User: Here is a putative Gram-negative pili assembly chaperone from an unclassified Cyanobium, possibly just one domain of it: MGSERPCVSLCSESLLGSLCREADRLWQRCRSLAGALERCMDPHLRARLSAELADLQRRRGELERLARAWHRRGGLDPLLLAFLAEISSRSIGRGVGEAL

And here is the starting nanobody: QVQLVESGGGLVQAGGSLRLSCAASGNGIKPKAMGWYRQTPGSQRELVATIFYFGGTSAGNTNYVDSVKGRFTISGDNAKNTVYLQMSSLKPEDTAVYYCNLLYIDYRSNKAYQYWGQGTQVTVSS

Here is the predicted structure of the unmutated complex.
């Protein structure tokens, strides 16, 4: 029996794929919060936005460290690990221009 | 559904150069990353070079395996969903089938998908 599989890898259904998606959403959310902070003049709201941003940045740090640990371990898809590390450390910008 | 087509492989003498291309066609999916893997008979595929996409910008970060740093350059054309691998100072140990790969994140299915090309043979003779 010939076994022809689709181009989608089994990793697309994995914990690692799910973490890549989470990390991508975190990056987008952090950029949004950073932009909101630049526009916000209310000290109380600024404090709340800053606290949320700090929490999300902490989670991003966890994902970056996880990607590096798993890379050393081996056995997982290297492109997904590289993406997880990249998006978790990518600049969130400040809304005045794109981070370089 | 995404189709990847590699081209540009062939036979070249040691010290020579080749440029591989990978064109992504299909639904206009915006990839999160594209890269090149290579494989020799009896071995697992090895990630060689990666380019990451930064939202709607044309710029992307790149990464390479140590054995090709300074010799290979990955680049992309976001408008064409195409990635290139410029290979210079080729060595016999670079002989392999080279595969293009594309990472897409689908928020509807909450999954990351990888798409593979058919591969293109690179043979470096001494």
């Amino acid at each position: 029996m010939g076994s022809e599989r689709p181009c989608v890898s089994l990793c697309s259904e994995s914990l690692l794929g799910s973490l890549c998606r989470e990390a991508d959403r975190l990056w987008q959310r952090c950029r949004s919060l950073a932009g909101a902070l630049e526009r916000c003049m209310d000290p109380h709201l600024r404090a709340r936005l800053s606290a949320e941003l700090a929490d999300l940045q902490r989670r991003r740090g966890e994902l970056e460290r996880l990607a590096r640990a798993w890379h050393r371990r081996g056995g997982l898809d290297p492109l997904l690990l590289a993406f997880l590390a990249e998006i978790s450390s990518r600049s969130i910008g400040r809304g005045v221009g794109e981070a370089l | 559904q995404v189709q990847l087509v590699e081209s540009g492989g062939g036979l070249v003498q040691a010290g020579g150069s080749l440029r591989l291309s990978c064109a992504a066609s299909g639904n206009g999916i915006k990839p999160k990353a594209m890269g090149w893997y290579r494989q020799t008979p009896g071995s697992q595929r090895e990630l060689v070079a990666t380019i990451f996409y930064f939202g709607g910008t044309s710029a992307g970060n790149t990464n390479y395996v140590d054995s090709v740093k300074g010799r290979f350059t990955i680049s992309g054309d976001n408008a064409k969903n195409t990635v290139y691998l410029q290979m210079s100072s080729l060595k016999p140990e670079d002989t392999a089938v080279y595969y293009c790969n594309l990472l897409y994140i689908d928020y509807r299915s909450n999954k990351a998908y990888q798409y593979w090309g058919q591969g293109t043979q690179v043979t470096v003779s001494s």

Where do they meet?

Reply: The nanobody covers a largely helical surface. Its CDR2 and framework meet the target's stretch from Asp77 to Arg90, while CDR3 lies across the helix bearing Arg21 and Asp24 and follows the strand around Ser9. Numbering is sequential along each chain, with no antibody scheme. All structures and binding effects here are computed, so they are plausible estimates rather than measurements. Each design edits the reference, meaning the best design so far.

User: Does K111R push the binder's affinity up or down?

Reply: Neither direction, the predictions suggest. In CDR3, Lys111 rests against the target's Ser12, whereas arginine only grazes Glu13 and Arg21. The positive charge is preserved, and that small contact seems dispensable.

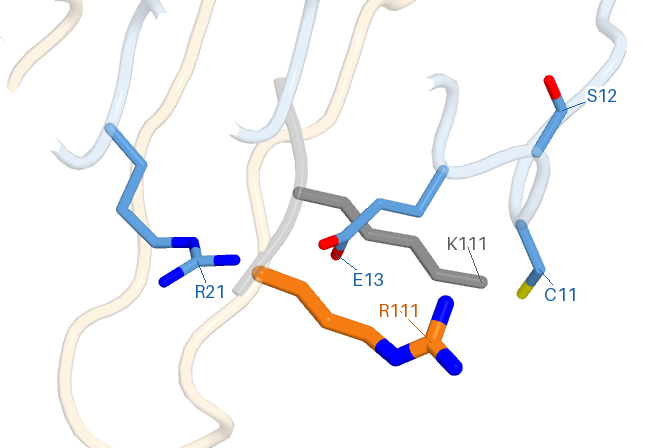
K111R near the target's Ser12, Glu13 and Arg21, with the old side chain gray, the new one orange and target residues blue. Dashes in these pictures mark polar contacts in a single prediction; the text follows the consensus of the predictions, so the two can differ.

User: Does N110D make the binder stick better?

Reply: No, predicted binding stays roughly where it was. Asn110 in CDR3 lies against the target's Arg21 and hydrogen-bonds to it through the backbone. Aspartate trades that bond for a salt bridge, apparently an even exchange.

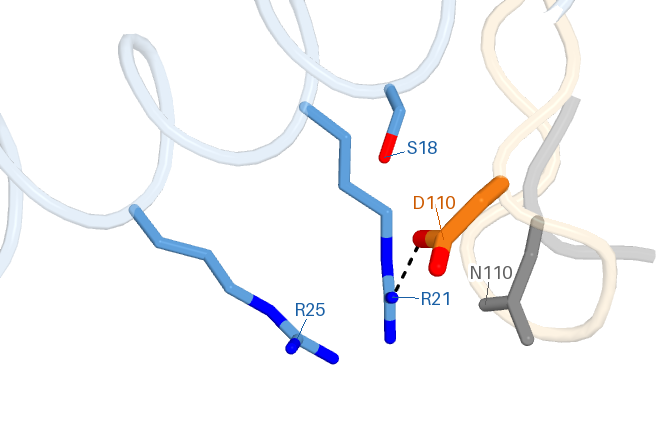
N110D with the target's Ser18, Arg21 and Arg25.

User: Describe how the F54D variant binds compared with the reference.

Reply: It is predicted to bind more tightly, and it becomes the reference. Both side chains at this CDR2 position touch the target's Trp27 and Arg90, while binder Tyr37 loses a hydrogen bond to target Asp77. These contacts don't explain the gain, though a small polar residue may fit beside Arg90 more comfortably than a bulky ring.

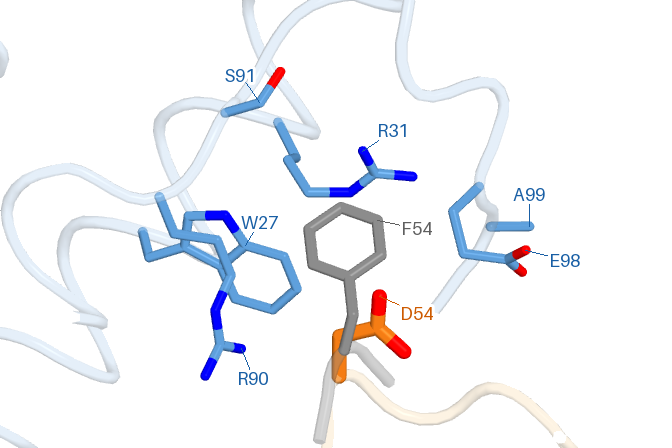
F54D with the target's Trp27, Arg31 and Arg90.

User: Which way does F52R move affinity?

Reply: Sharply down, by prediction. Phe52 in CDR2 sits against the target's Ala82, Phe83 and Glu86. Arginine reaches all three, but binder Asp54 loses touch with target Trp27. Even with a glutamate nearby, a flexible charged chain is probably a poor substitute for a nonpolar ring on this partly hydrophobic patch.

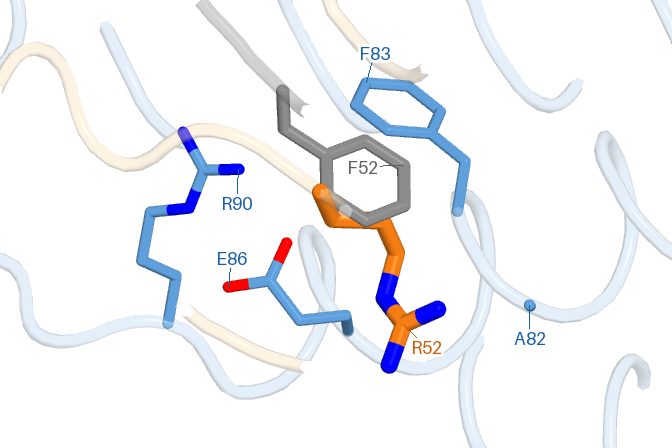
F52R with the target's Ala82, Phe83, Glu86 and Arg90.

User: Would Y113H improve binding?

Reply: No, computed binding is about the same. Tyr113 in CDR3 leans on Val8 and Leu10 of the target's strand, and histidine holds no lasting contact. That packing appears to contribute little.

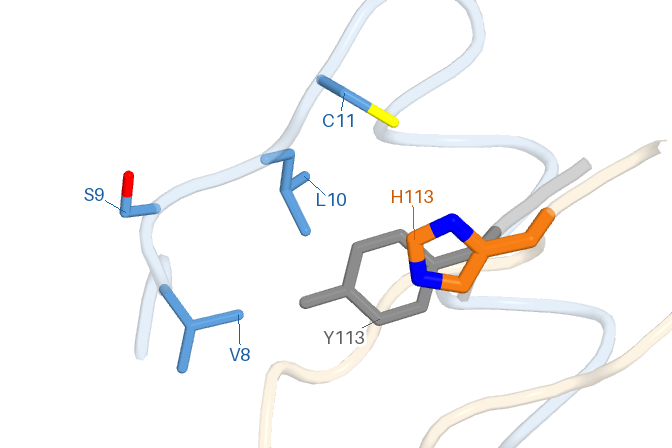
Y113H beside target residues Val8 to Cys11.

User: How does the Y53W variant compare?

Reply: It is expected to bind more weakly than the reference. Either residue at this CDR2 position hydrogen-bonds to the target's Arg90 through its backbone, so the contacts leave the loss unexplained. The larger ring might disturb the loop's own shape.

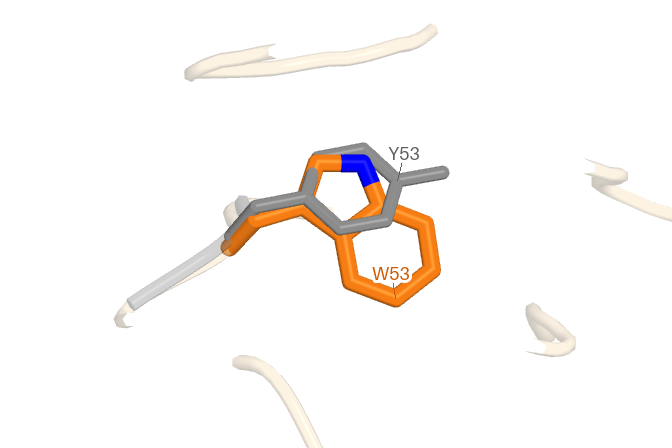
Y53W, with no target residue near enough to be drawn.

User: Does N101L raise or lower affinity?

Reply: Neither, in the model. Asn101 in CDR3 only brushes the target's Leu79, and leucine packs against it. Binder Ala112 and Gln114 gain contacts with target Cys11 and Leu79, respectively, but binder Tyr37 loses its hydrogen bond to the Leu79 backbone. The changes may cancel.

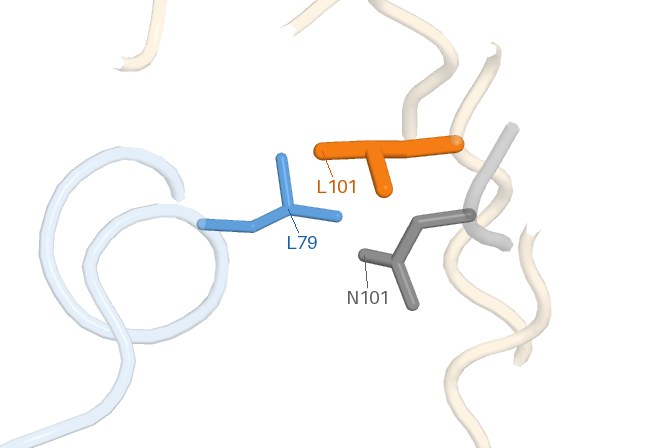
N101L with the target's Leu79.

User: Does F52H give a better grip on the target?

Reply: No, it makes predicted binding far worse. Histidine touches the target's Ala82, Phe83 and Glu86 just as phenylalanine does, so the contacts alone give no reason. Its ring is smaller and more polar, which suggests that being aromatic is not enough here.

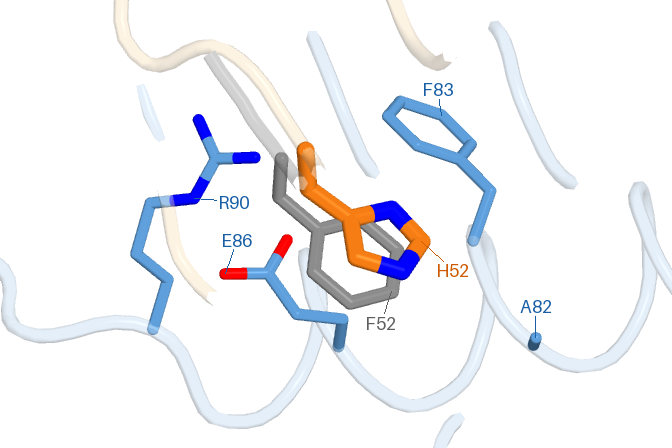
F52H with the target's Ala82, Phe83, Glu86 and Arg90.

User: Describe the Y115W variant against the reference.

Reply: It is modelled to bind about as well. At the end of CDR3, either ring rests on the target's Val8, so the extra bulk finds no new partner. Binder Asn110 loses a hydrogen bond to target Arg21 without evident cost.

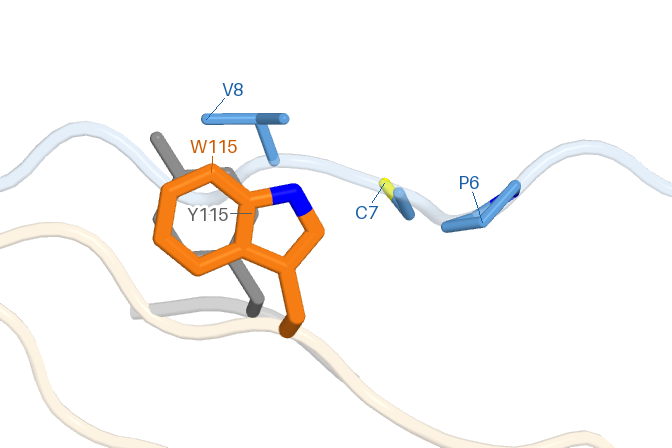
Y115W with the target's Pro6, Cys7 and Val8.

User: Does F52A send affinity up or down?

Reply: Far down, according to the predictions. Alanine keeps the target's Glu86 but cannot reach Ala82 or Phe83. Binder Asp54 and Leu103 also lose contact with target Trp27 and Leu80, respectively, although binder Tyr37 regains its bond to Asp77. Taken with arginine and histidine, this suggests position 52 needs both size and hydrophobicity.

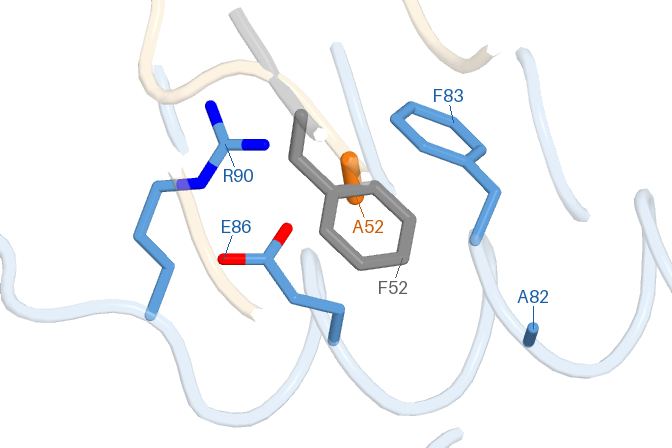
F52A with the target's Ala82, Phe83, Glu86 and Arg90.

User: Does N101I help the binder stick?

Reply: No, expected binding hardly moves. Isoleucine turns asparagine's glancing contact with the target's Leu79 into proper packing, and binder Gln114 joins it there. As with leucine, more hydrophobic contact at this spot brings no clear benefit.

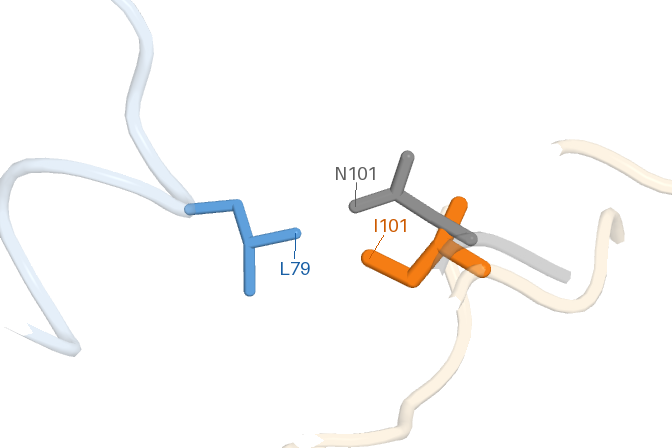
N101I with the target's Leu79.

User: How does the Y107S variant bind?

Reply: Much as the reference does, by prediction. Tyr107 in CDR3 hydrogen-bonds to the target's Asp24 and lies against Arg25, while serine keeps neither contact steadily. Exposed polar contacts compete with water, which may be why they are so easily spared.

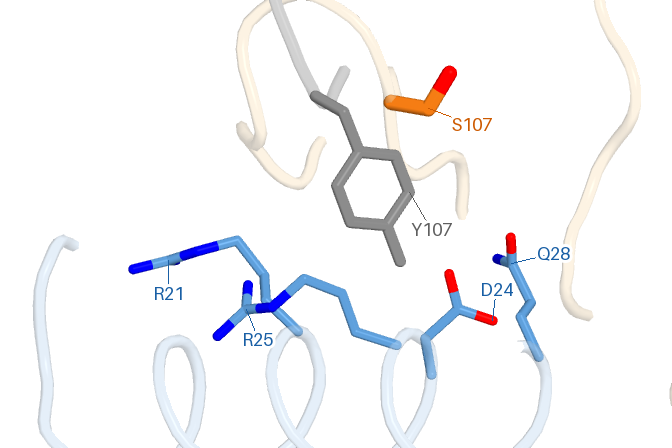
Y107S with the target's Arg21, Asp24, Arg25 and Gln28.

User: What does A112L do to affinity?

Reply: Predicted affinity goes up, and this design becomes the reference, carrying F54D with it. Ala112 in CDR3 makes a backbone-to-backbone hydrogen bond with the target's Cys11. Leucine keeps it and also nestles against Cys11, Arg21 and Leu80, while binder Asn110 gains a hydrogen bond to target Arg25. The longer side chain probably fills space that alanine leaves empty.

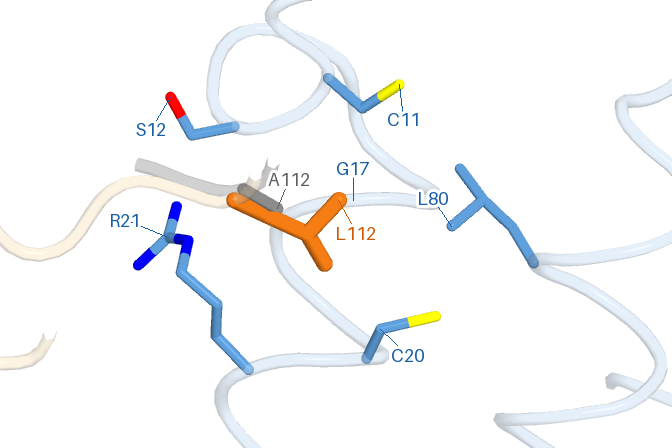
A112L with the target's Cys11, Gly17, Cys20, Arg21 and Leu80.

User: Does I105R strengthen binding?

Reply: No, modelled binding stays about level. Ile105 in CDR3 contacts the target's Arg21, Asp24 and Phe83. Arginine gives up Phe83, forms a salt bridge with Asp24 and hydrogen-bonds to the Arg21 backbone, but it also brings its positive charge close to Arg25. With other contacts coming and going too, gains and penalties seem to balance.

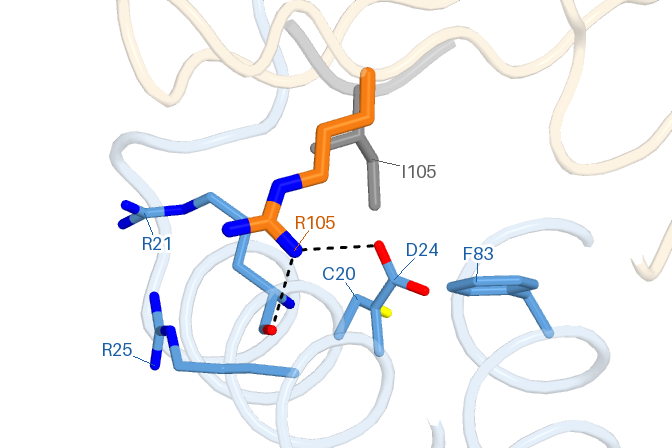
I105R with the target's Arg21, Asp24, Arg25 and Phe83.

User: Describe how the L112Q variant compares.

Reply: It is predicted to bind about as tightly as the reference. Glutamine gives up leucine's packing and the backbone bond to the target's Cys11, instead touching Gly17 and hydrogen-bonding to Arg21. Binder Tyr37 also slips off target Pro78. Reaching the helix around Arg21 may matter more than being hydrophobic, so leucine stays but has an alternative.

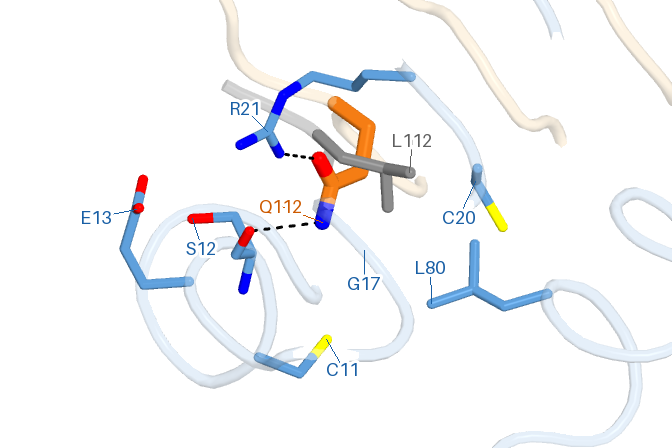
L112Q with the target's Cys11, Gly17, Arg21 and Leu80.

User: With Asp54 and Leu112 in place, does K111R shift affinity up or down?

Reply: Neither way, the model suggests. Lysine now touches the target's Leu10 and Ser12, whereas arginine merely skims Arg21. In both backgrounds, the lysine's contacts look replaceable.

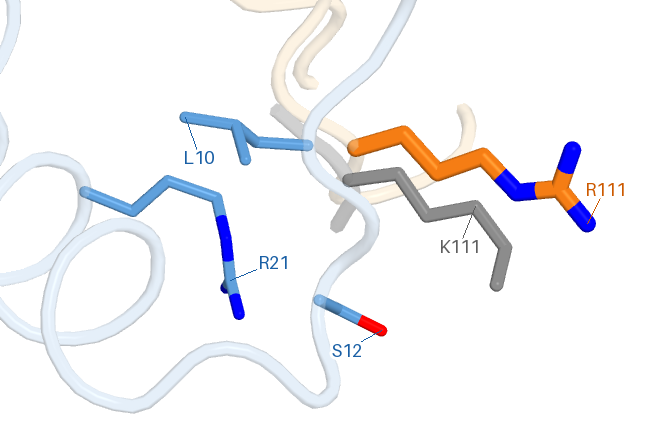
K111R with the target's Leu10, Ser12 and Arg21.

User: Does D54S make the binder hold on better?

Reply: No, predicted binding is roughly unchanged. Serine touches the target's Trp27 and Arg90 just as aspartate does. Since a neutral residue serves equally well, the earlier gain probably comes from replacing phenylalanine with something small and polar, rather than from negative charge.

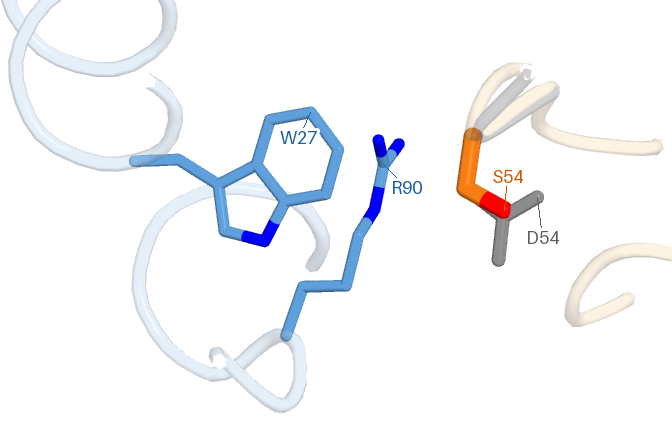
D54S with the target's Trp27 and Arg90.

User: How does the N110K variant fare?

Reply: It is expected to bind much like the reference. Asn110 hydrogen-bonds to the target's Arg21 and Arg25, while lysine has only a backbone bond to Arg21, and binder Thr50 loses contact with target Leu79. Neither charge tried at position 110 makes a clear difference, despite the neighboring arginines.

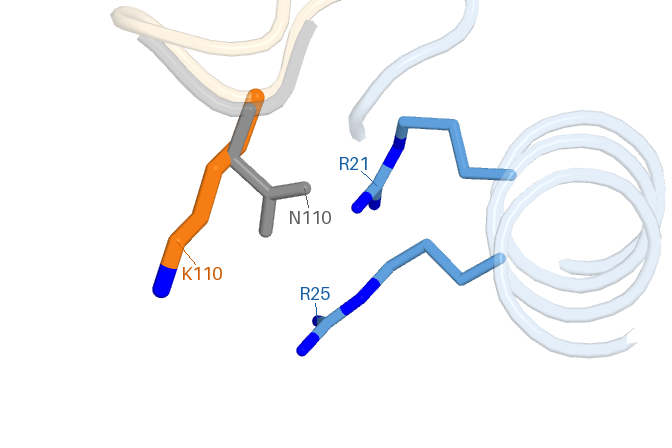
N110K with the target's Arg21 and Arg25.

User: Which design is best overall?

Reply: The one carrying F54D and A112L. It is predicted to bind far better than the start, with a confidently modelled interface. Its sequence is: QVQLVESGGGLVQAGGSLRLSCAASGNGIKPKAMGWYRQTPGSQRELVATIFYDGGTSAGNTNYVDSVKGRFTISGDNAKNTVYLQMSSLKPEDTAVYYCNLLYIDYRSNKLYQYWGQGTQVTVSS

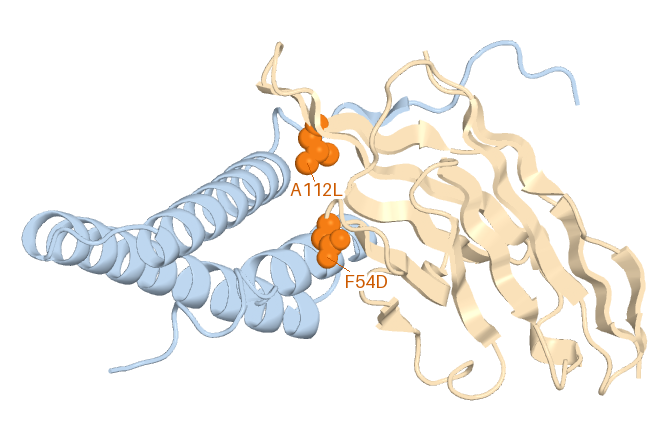
The whole final complex, with the target pale blue, the binder pale orange and the side chains changed by F54D and A112L as orange spheres.

User: What does this target want from a binder?

Reply: The predictions favor a large nonpolar ring at binder position 52, covering the target's Ala82 and Phe83. They also favor a small polar residue at 54, beside target Trp27 and Arg90, and a side chain at 112 long enough to reach target Arg21, with leucine and glutamine performing alike.

Around these, binder Tyr37, Leu47, Thr50 and Leu103 cover the target's hydrophobic run from Pro78 to Leu80. Binder Lys32 pairs with target Asp24, and the backbones of binder Leu112, Gln114 and Trp116 bond to target Cys11, Ser9 and Cys7. These contacts describe the modelled interface, but no edit tests them alone.

Binder positions 101, 105, 107, 110, 111, 113 and 115 tolerate the edits tried, and added salt bridges bring no clear predicted gain. The predictions argue against tryptophan at 53, a return to phenylalanine at 54 or alanine at 112, and above all a small, polar or charged replacement for Phe52.